The target is the 4-vinyl reductase 4VR domain-containing protein from Sporomusa sphaeroides.

Target sequence: MRQVLREAYGEEQTAALFRRAGQVAGSTFALGRMKLDMGLDAFAAQLQQVFSEEKIGILRLEEFDSATGRFVLTVGEDLGCSGLPVTNEMVCSYDEGFLAGILKEYTGVSYSVKEIDCWANGGRVCRFQGVPGGEGG

Starting minibinder sequence: NLRDLYRYNYYAVFRAARKFERLVRRRKRGEEVSEEEIEEAKEELIIMIEVAEEIARELRRRRRR

Here is the predicted structure of the unmutated complex.
């Protein structure tokens, strides 16, 4: 079997492990730090506030489709993205999981979260898209 | 206090993940990092994830009360 395939496959398994780590961290964060019984606008405001208070990053909700539950948000000054110019495979996967974990606790359904853009302009800003649904749900 | 444990667990999981990622990245750059060291960091991360899953289960139980 080719060495390239082994590295790609090993990197995929590593990304999955990081996503799982993020997911459980996000779940425990939502369950232990947040109030979940509230409407979306209040929840989004709370999420932005707690991200700032815990120094996770500066969260901004850019889009939300109330019919589908799809969202787009950004996190600036993200600890996972800051100061890592080479590769962000672990960072992206962990952050994807973290957001998915929080949203699962809030909505009760699984979210598929994917980083769709990441750029730096004096700081680091990563953009994530989330879509509800998926496994077993 | 269970609320304080979420913070510890959150940072512990993140730190274990970063440790593992740094070792993998060093190996990919051609540095000499032993396979044992990488596997130990991976096992530590898995343990921290499993502990965090147990805490999450307990937190869910308390909120339903």
């Amino acid at each position: 079997m080719r060495q390239v395939l082994r590295e790609a496959y090993g990197e995929e398994q590593t990304a999955a492990l990081f996503r799982r780590a993020g997911q459980v961290a996000g779940s425990t964060f939502a369950l232990g730090r947040m109030k979940l019984d509230m409407g979306l606008d209040a929840f989004a405001a709370q999420l932005q506030q707690v991200f700032s208070e815990e120094k996770i990053g500066i969260l901004r909700l850019e889009e939300f489709d109330s019919a589908t539950g799809r969202f787009v948000l950004t996190v600036g000054e993200d600890l996972g993205c800051s100061g890592l110019p080479v590769t962000n495979e672990m960072v992206c996967s962990y952050d994807e999981g973290f957001l998915a974990g929080i949203l699962k606790e809030y909505t009760g359904v699984s979210y598929s979260v994917k980083e769709i853009d990441c750029w730096a302009n004096g700081g680091r800003v990563c953009r994530f898209q989330g879509v509800p649904g998926g496994e077993g749900g | 206090n269970l609320r304080d444990l979420y913070r510890y667990n959150y940072y512990a999981v993140f730190r274990a993940a970063r440790k593992f990622e740094r070792l993998v990245r060093r190996r990919k750059r051609g540095e000499e990092v032993s396979e044992e060291e990488i596997e130990e960091a991976k096992e530590e991360l898995i343990i921290m994830i499993e502990v965090a899953e147990e805490i999450a289960r307990e937190l869910r139980r308390r909120r339903r009360r």

All structures and binding effects described here were predicted by computation, and none was measured.

## Design 1

According to the prediction, the E21M+R60T variant bound worse than the starting binder, which remained the working design. In the binder's first helix, E21 had rested against target F18. In the second, R60 had lain on target L31 and formed a salt bridge with target E105. Threonine is short and uncharged, so losing that bridge may have hurt, but the variant could not be placed reliably on the target.

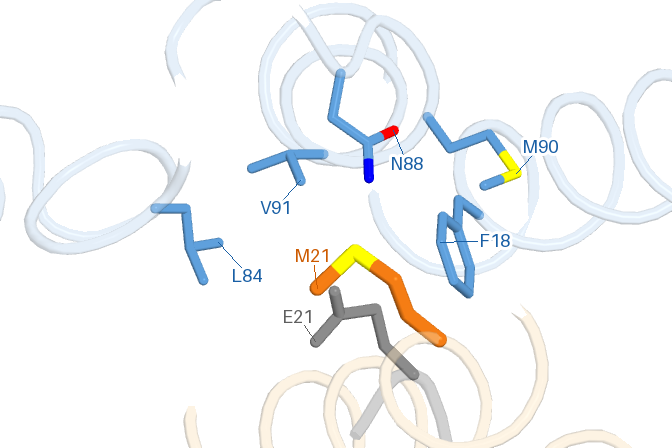
Close-up of E21M, with the old side chain in gray, the new one in orange, and target F18, L84, N88, M90 and V91 in blue. Throughout, dashed lines are the polar contacts of just the one model drawn; the text goes by what most predictions agree on, which may be fewer bonds.

## Design 2

With Y6L+E21I+R60Y, the working design was expected to remain much the better binder. Y6, in the first helix, had covered target F29, G32 and R33 and hydrogen-bonded to target E54. Leucine cannot make that bond, and tyrosine at binder position 60 cannot make a salt bridge. No dependable complex emerged to show which mutation mattered.

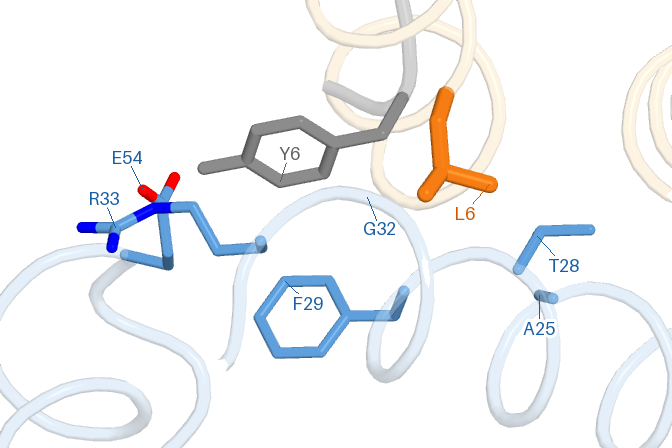
Close-up of Y6L with target T28, F29, G32, R33 and E54.

## Design 3

Taken together, E21W+R63M appeared roughly binding-neutral in the model and were not kept. The broad tryptophan ring reached beyond target F18 to L84, N88, M90 and V91. At the end of the binder's second helix, methionine still touched target L31 but lacked the arginine's contact with target L36 and its hydrogen bonds to the backbone of L31 and M34. A gain and a loss may have cancelled.

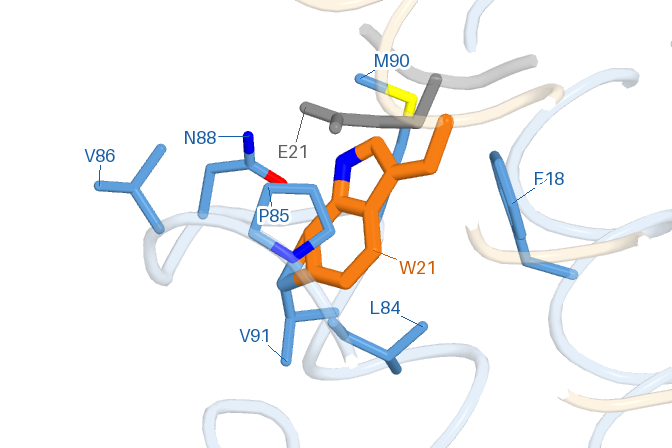
Close-up of E21W with target F18, L84, N88, M90 and V91.

## Design 4

Introduced into the binder, Y6F+R7K+I49Q gave a severely compromised predicted affinity. Phenylalanine lacked the hydroxyl that had bonded to target E54, a residue that binder R7 had only grazed. I49, midway along the second helix, had sat against target L17, R20 and A21, where a polar glutamine plausibly fitted poorly. The variant's position on the target was too uncertain to check this.

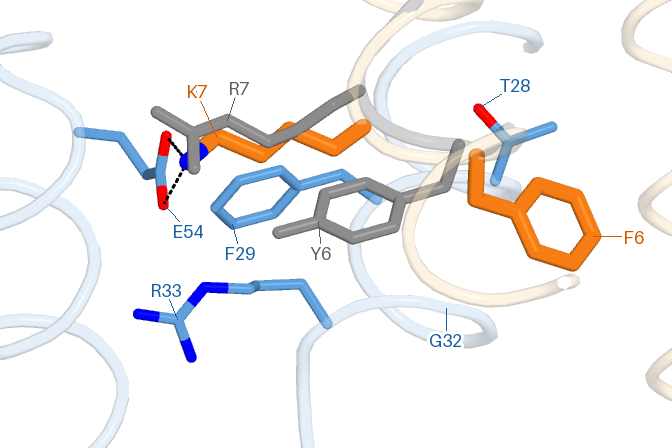
Close-up of Y6F+R7K with target T28, F29, G32, R33 and E54.

## Design 5

The prediction had Y6A+A56S binding far better, and this variant became the working design. Alanine gave up the tyrosine's contacts and merely brushed target T28 and G32, while serine in the second helix lay lightly against target V24, S27, T28 and L31. Binder Y10 took over the hydrogen bond to target E54, and binder V13 gained contact with target V24, although binder Y10 left target F98 and binder L45 left target F18.

Removing a bulky ring may have let the first helix settle more comfortably, but the two mutations could not be credited separately.

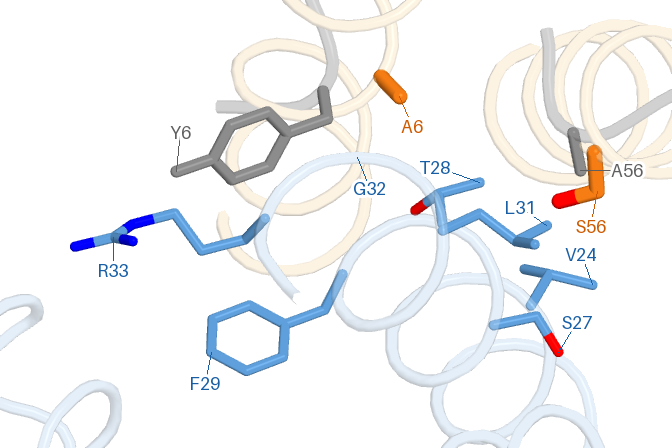
Close-up of Y6A+A56S with target V24, S27, T28, F29, L31, G32 and R33.

## Design 6

Against A52M+L59T+R60L, the working design was predicted to stay well ahead. All three mutations lay in the second helix, where A52 had fitted against target V24, and L59 and R60 against target L31. Methionine may have crowded the first site, threonine offered less hydrophobic surface, and leucine could not pair with target E105. These remained inferences, since the model found no trustworthy arrangement.

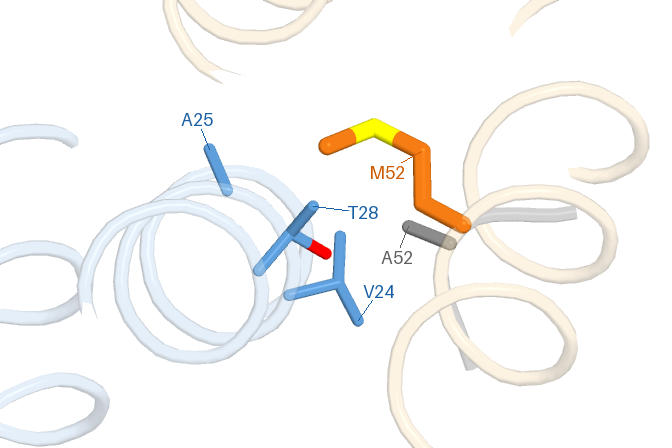
Close-up of A52M with target V24, A25 and T28.

## Design 7

As a set, R3K+E53K+R63Q appeared to strongly disfavor binding in the prediction. Binder R3 had only skirted the target, and binder R63 had leaned on target L31 and L36. E53, in the second helix, had touched target V24 and formed a salt bridge with target R20. Lysine would turn that attraction into repulsion, a likely contributor, though no clear binding mode was obtained.

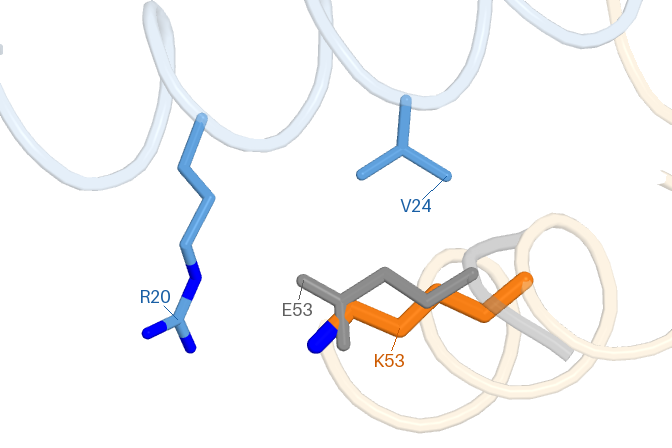
Close-up of E53K with target R20 and V24.

## Design 8

F14N+R25S+E53R lowered the computed affinity sharply. In the first helix, asparagine made only glancing contact where F14 had pressed against target Y94. Binder R53 faced the like charge of target R20, and binder Y10 lost its bond to target E54. New hydrogen bonds, from binder S25 to target N88 and binder R60 to target S27, apparently could not make up for these changes.

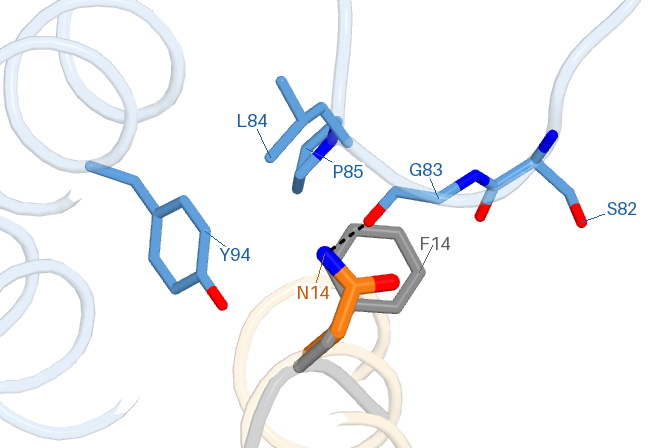
Close-up of F14N with target S82, G83, L84, P85 and Y94.

## Design 9

According to the prediction, Y10V+V13I bound about as well as the working design, so it was set aside. In the first helix, V10 kept target A25 and F29 and added T28, but could not hydrogen-bond to target E54. Binder I13 held target A21 and A25 but lost V24. Binder S56 gained a bond to target T28, while binder I49 and A52 lost some packing. The even trade suggested that the tyrosine's hydrogen bond was dispensable.

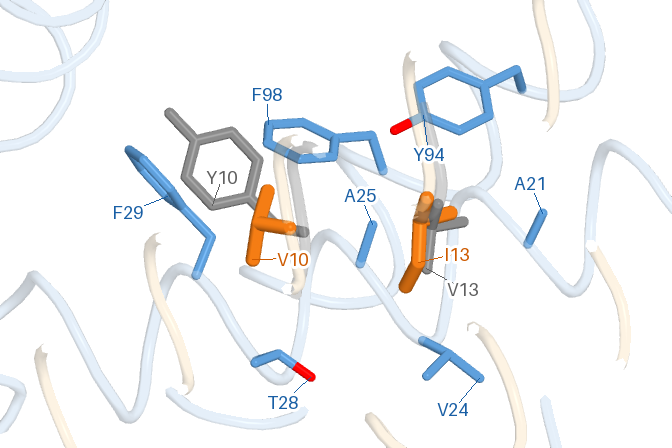
Close-up of Y10V+V13I with target A21, V24, A25, T28, F29, Y94 and F98.

## Design 10

Adopting E21K+E53D was expected to leave a much weaker binder than the working design. Binder E21 had by now been touching target F18, M90 and V91 and hydrogen-bonding to target N88; lysine retained only F18 and M90. Binder D53 preserved the salt bridge with target R20 but, being one carbon shorter, no longer reached target V24. Keeping that charge pair was thus not enough to protect this design.

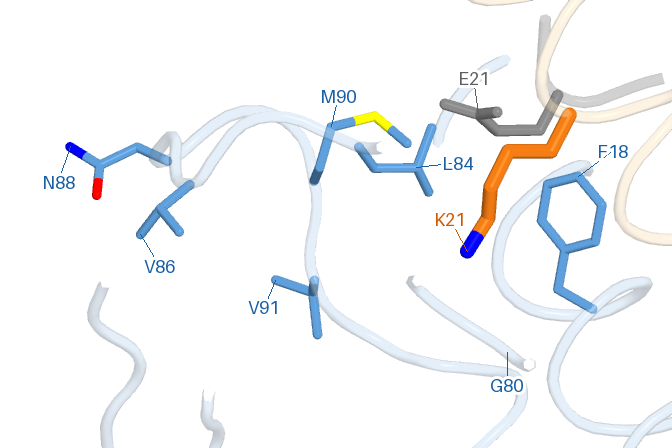
Close-up of E21K with target F18, N88, M90 and V91.

## Design 11

In combination, Y10F+E21D+R63T appeared highly unfavorable for modelled binding. The binder shifted, and its F10 lay against target I56 and F98 instead of A25, F29 and E54. Binder D21 lost target N88 and V91, and binder T63 made no lasting contact. With both helices affected, the damage could not be assigned to one mutation.

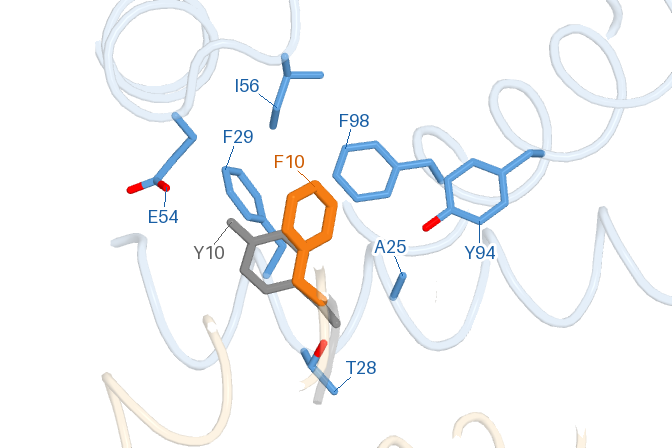
Close-up of Y10F with target A25, F29, E54, I56 and F98.

## Design 12

Once introduced, A17P+E39D+I49T left the predicted affinity badly compromised, with no reliable complex. Binder A17 had nestled against target F18 and Y94, and proline, lacking a backbone NH, probably disturbed the first helix there. Threonine at binder position 49 offered less nonpolar surface to target R20, A21 and V24. Binder E39, early in the second helix, had had no regular partner.

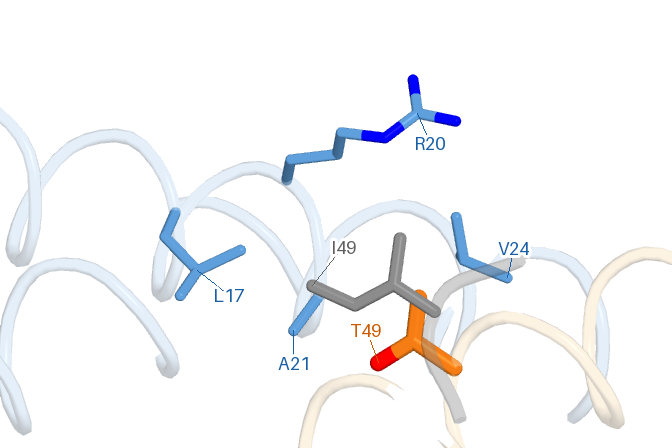
Close-up of I49T with target L17, R20, A21 and V24.

## Design 13

The K42E+S56H variant was predicted to bind far worse than the working design. In the second helix, K42 had rested on target L17, and glutamate both shortened that side chain and reversed its charge. Histidine may have been too large for the space binder S56 occupied beside target S27, T28 and L31. The model left the new contacts unresolved.

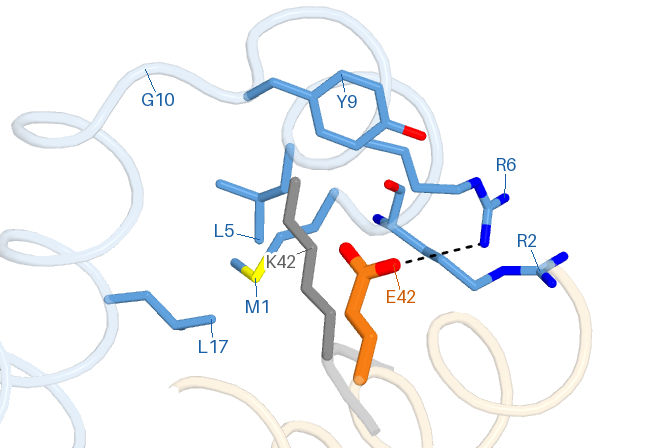
Close-up of K42E with target M1, R2, L5, R6, Y9, G10 and L17.

## Design 14

With E39P+E53K, the working design was expected to remain the better binder by a wide margin. The variant found no convincing placement. Binder position 39 had been clear of the target, though proline could have altered the second helix. Lysine at binder position 53 again replaced the partner of target R20 with a like charge, and the repeated setback pointed toward that site.

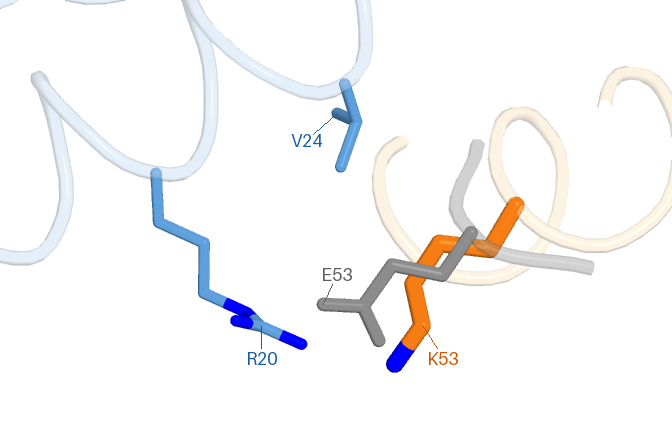
Close-up of E53K with target R20 and V24.

## Design 15

Taken together, A6M+E43A+E53D appeared to strongly disfavor computed binding. Methionine restored bulk where binder A6 had skimmed target T28 and G32, and aspartate shortened the side chain facing target R20 and V24. Either seemed a likelier cause than losing binder E43, which had made no consistent contact, but the complex was too uncertain to decide.

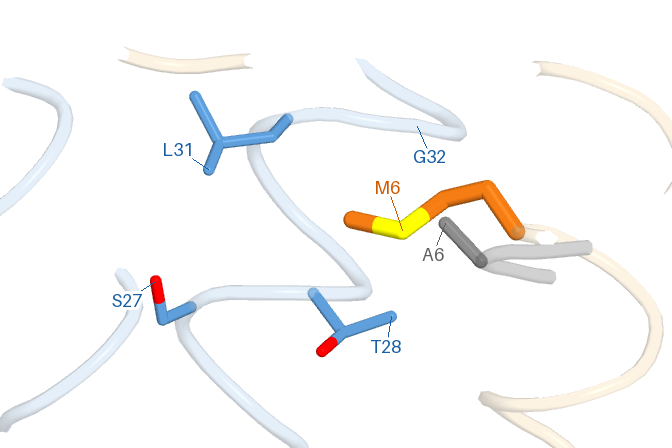
Close-up of A6M with target S27, T28, L31 and G32.

## Design 16

Introduced into the binder, Y10E+E21D reduced the predicted affinity. Binder E10 kept target F29 and formed a salt bridge with target R33, but lost target A25 and E54. Binder D21 again lacked the bond to target N88. Binder V13 also came away from target V24 and A25, and binder A17 from target Y94, suggesting that looser packing along the first helix outweighed the new charge pair.

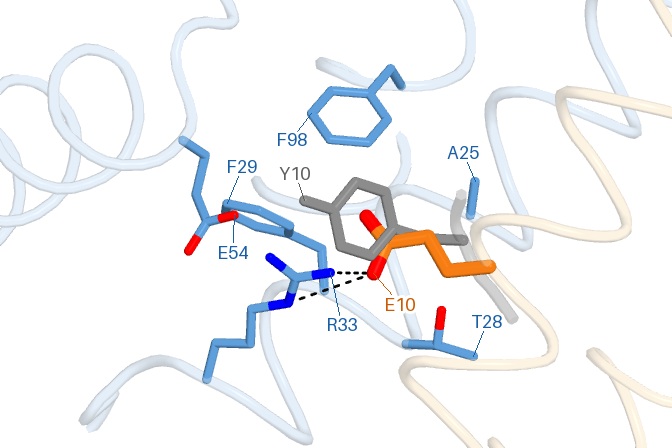
Close-up of Y10E with target A25, T28, F29, R33, E54 and F98.

## Design 17

According to the prediction, R18F+E21N bound less well than the working design. The new phenylalanine in the first helix only brushed target M90, adding little where arginine had made no stable contact. Asparagine, like aspartate and lysine before it, kept target F18 and M90 but missed N88 and V91. Binder V24 also left target M90, so thinner coverage of this patch may have been responsible.

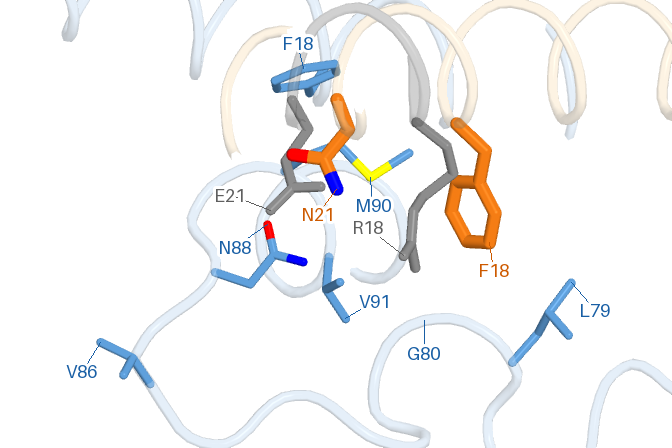
Close-up of R18F+E21N with target F18, N88, M90 and V91.

## Design 18

Y10V+V24L+I55G was predicted to outperform the working design, and it took over that role. Binder V10 again traded the bond to target E54 for a fit against target A25, T28 and F29. Later in the first helix, L24 met target F18, whereas valine had touched target M90. Binder A6 settled onto target G32 and binder R3 onto target R33, despite their like charges, while binder E21 lost its bond to target N88.

Because Y10V had been neutral alongside V13I, the leucine's hydrophobic contact was a plausible source of the gain, though it was never isolated. Binder position 55 stayed off the target, so contacts did not explain any effect of the glycine.

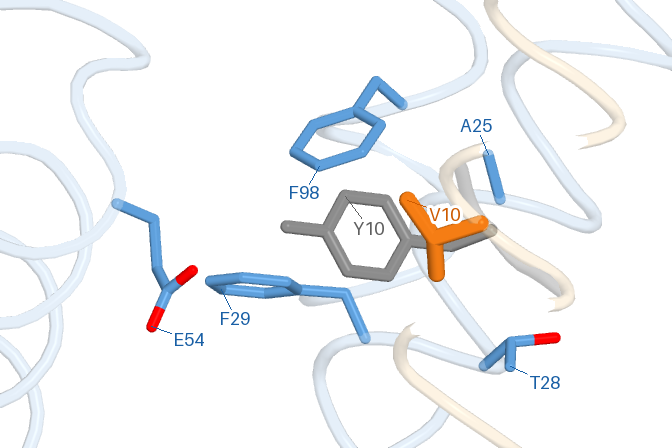
Close-up of Y10V with target A25, T28, F29, E54 and F98.

## Design 19

As a pair, L45Y+A52F appeared to strongly disfavor binding in the model and were not kept. In the second helix, Y45 still touched target L17 and added a hydrogen bond to its backbone, while F52 spread from target V24 to A25 and T28. However, the binder shifted, separating its A6 from target G32, its V10 from target T28 and its F20 from target F18. The larger rings probably made their contacts at the expense of the overall fit.

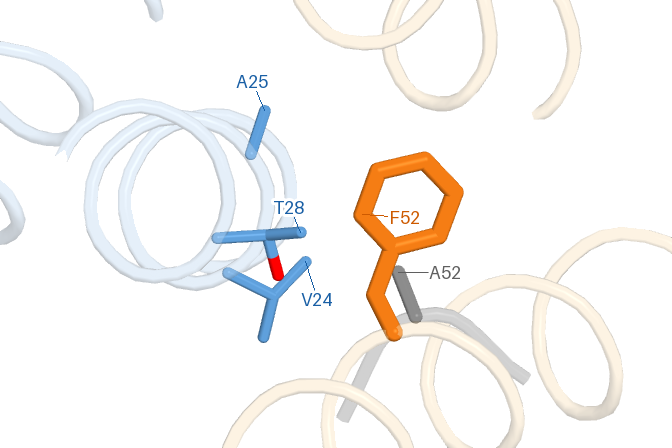
Close-up of A52F with target V24, A25 and T28.

## What the predictions favored

Design 18 was the best overall. It carried Y6A+Y10V+V24L+I55G+A56S, had a confidently modelled interface, and was predicted to bind far better than the starting binder.

Final sequence: NLRDLARYNVYAVFRAARKFERLLRRRKRGEEVSEEEIEEAKEELIIMIEVAEEGSRELRRRRRR

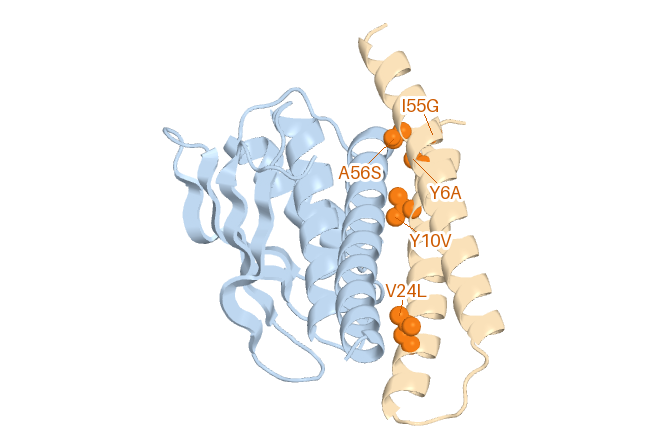
The whole final complex, with the target in pale blue, the binder in pale orange and the side chains that differ from the start as orange spheres.

Along the binder's first helix, the predictions favored compact nonpolar residues against the target stretch from A21 to G32: alanine at 6, valine at 10 and valine at 13. Target F18 was surrounded by binder A17, F20, E21 and L24. At binder position 21, tryptophan was tolerated, but every other replacement came in a design predicted to be weaker.

Along the second helix, they favored hydrophobic L45 and I46 against target L17, I49 and a small A52 against target V24, a small S56, and L59 against target L31. Charged residues with enough reach completed this face: binder E53 paired with target R20, binder R60 with target E105, and binder R63 bonded to the backbone of target L31 and M34.

Since mutations always came in groups, the warnings for single positions were inferences. The predictions argued against added bulk at binder positions 52 and 56, restored bulk at 6, polar residues at 49, proline within the helices, a shorter or positive side chain at 53, and loss of the arginine at 60. Above all, they favored a close fit of both helices over extra contacts at any one site.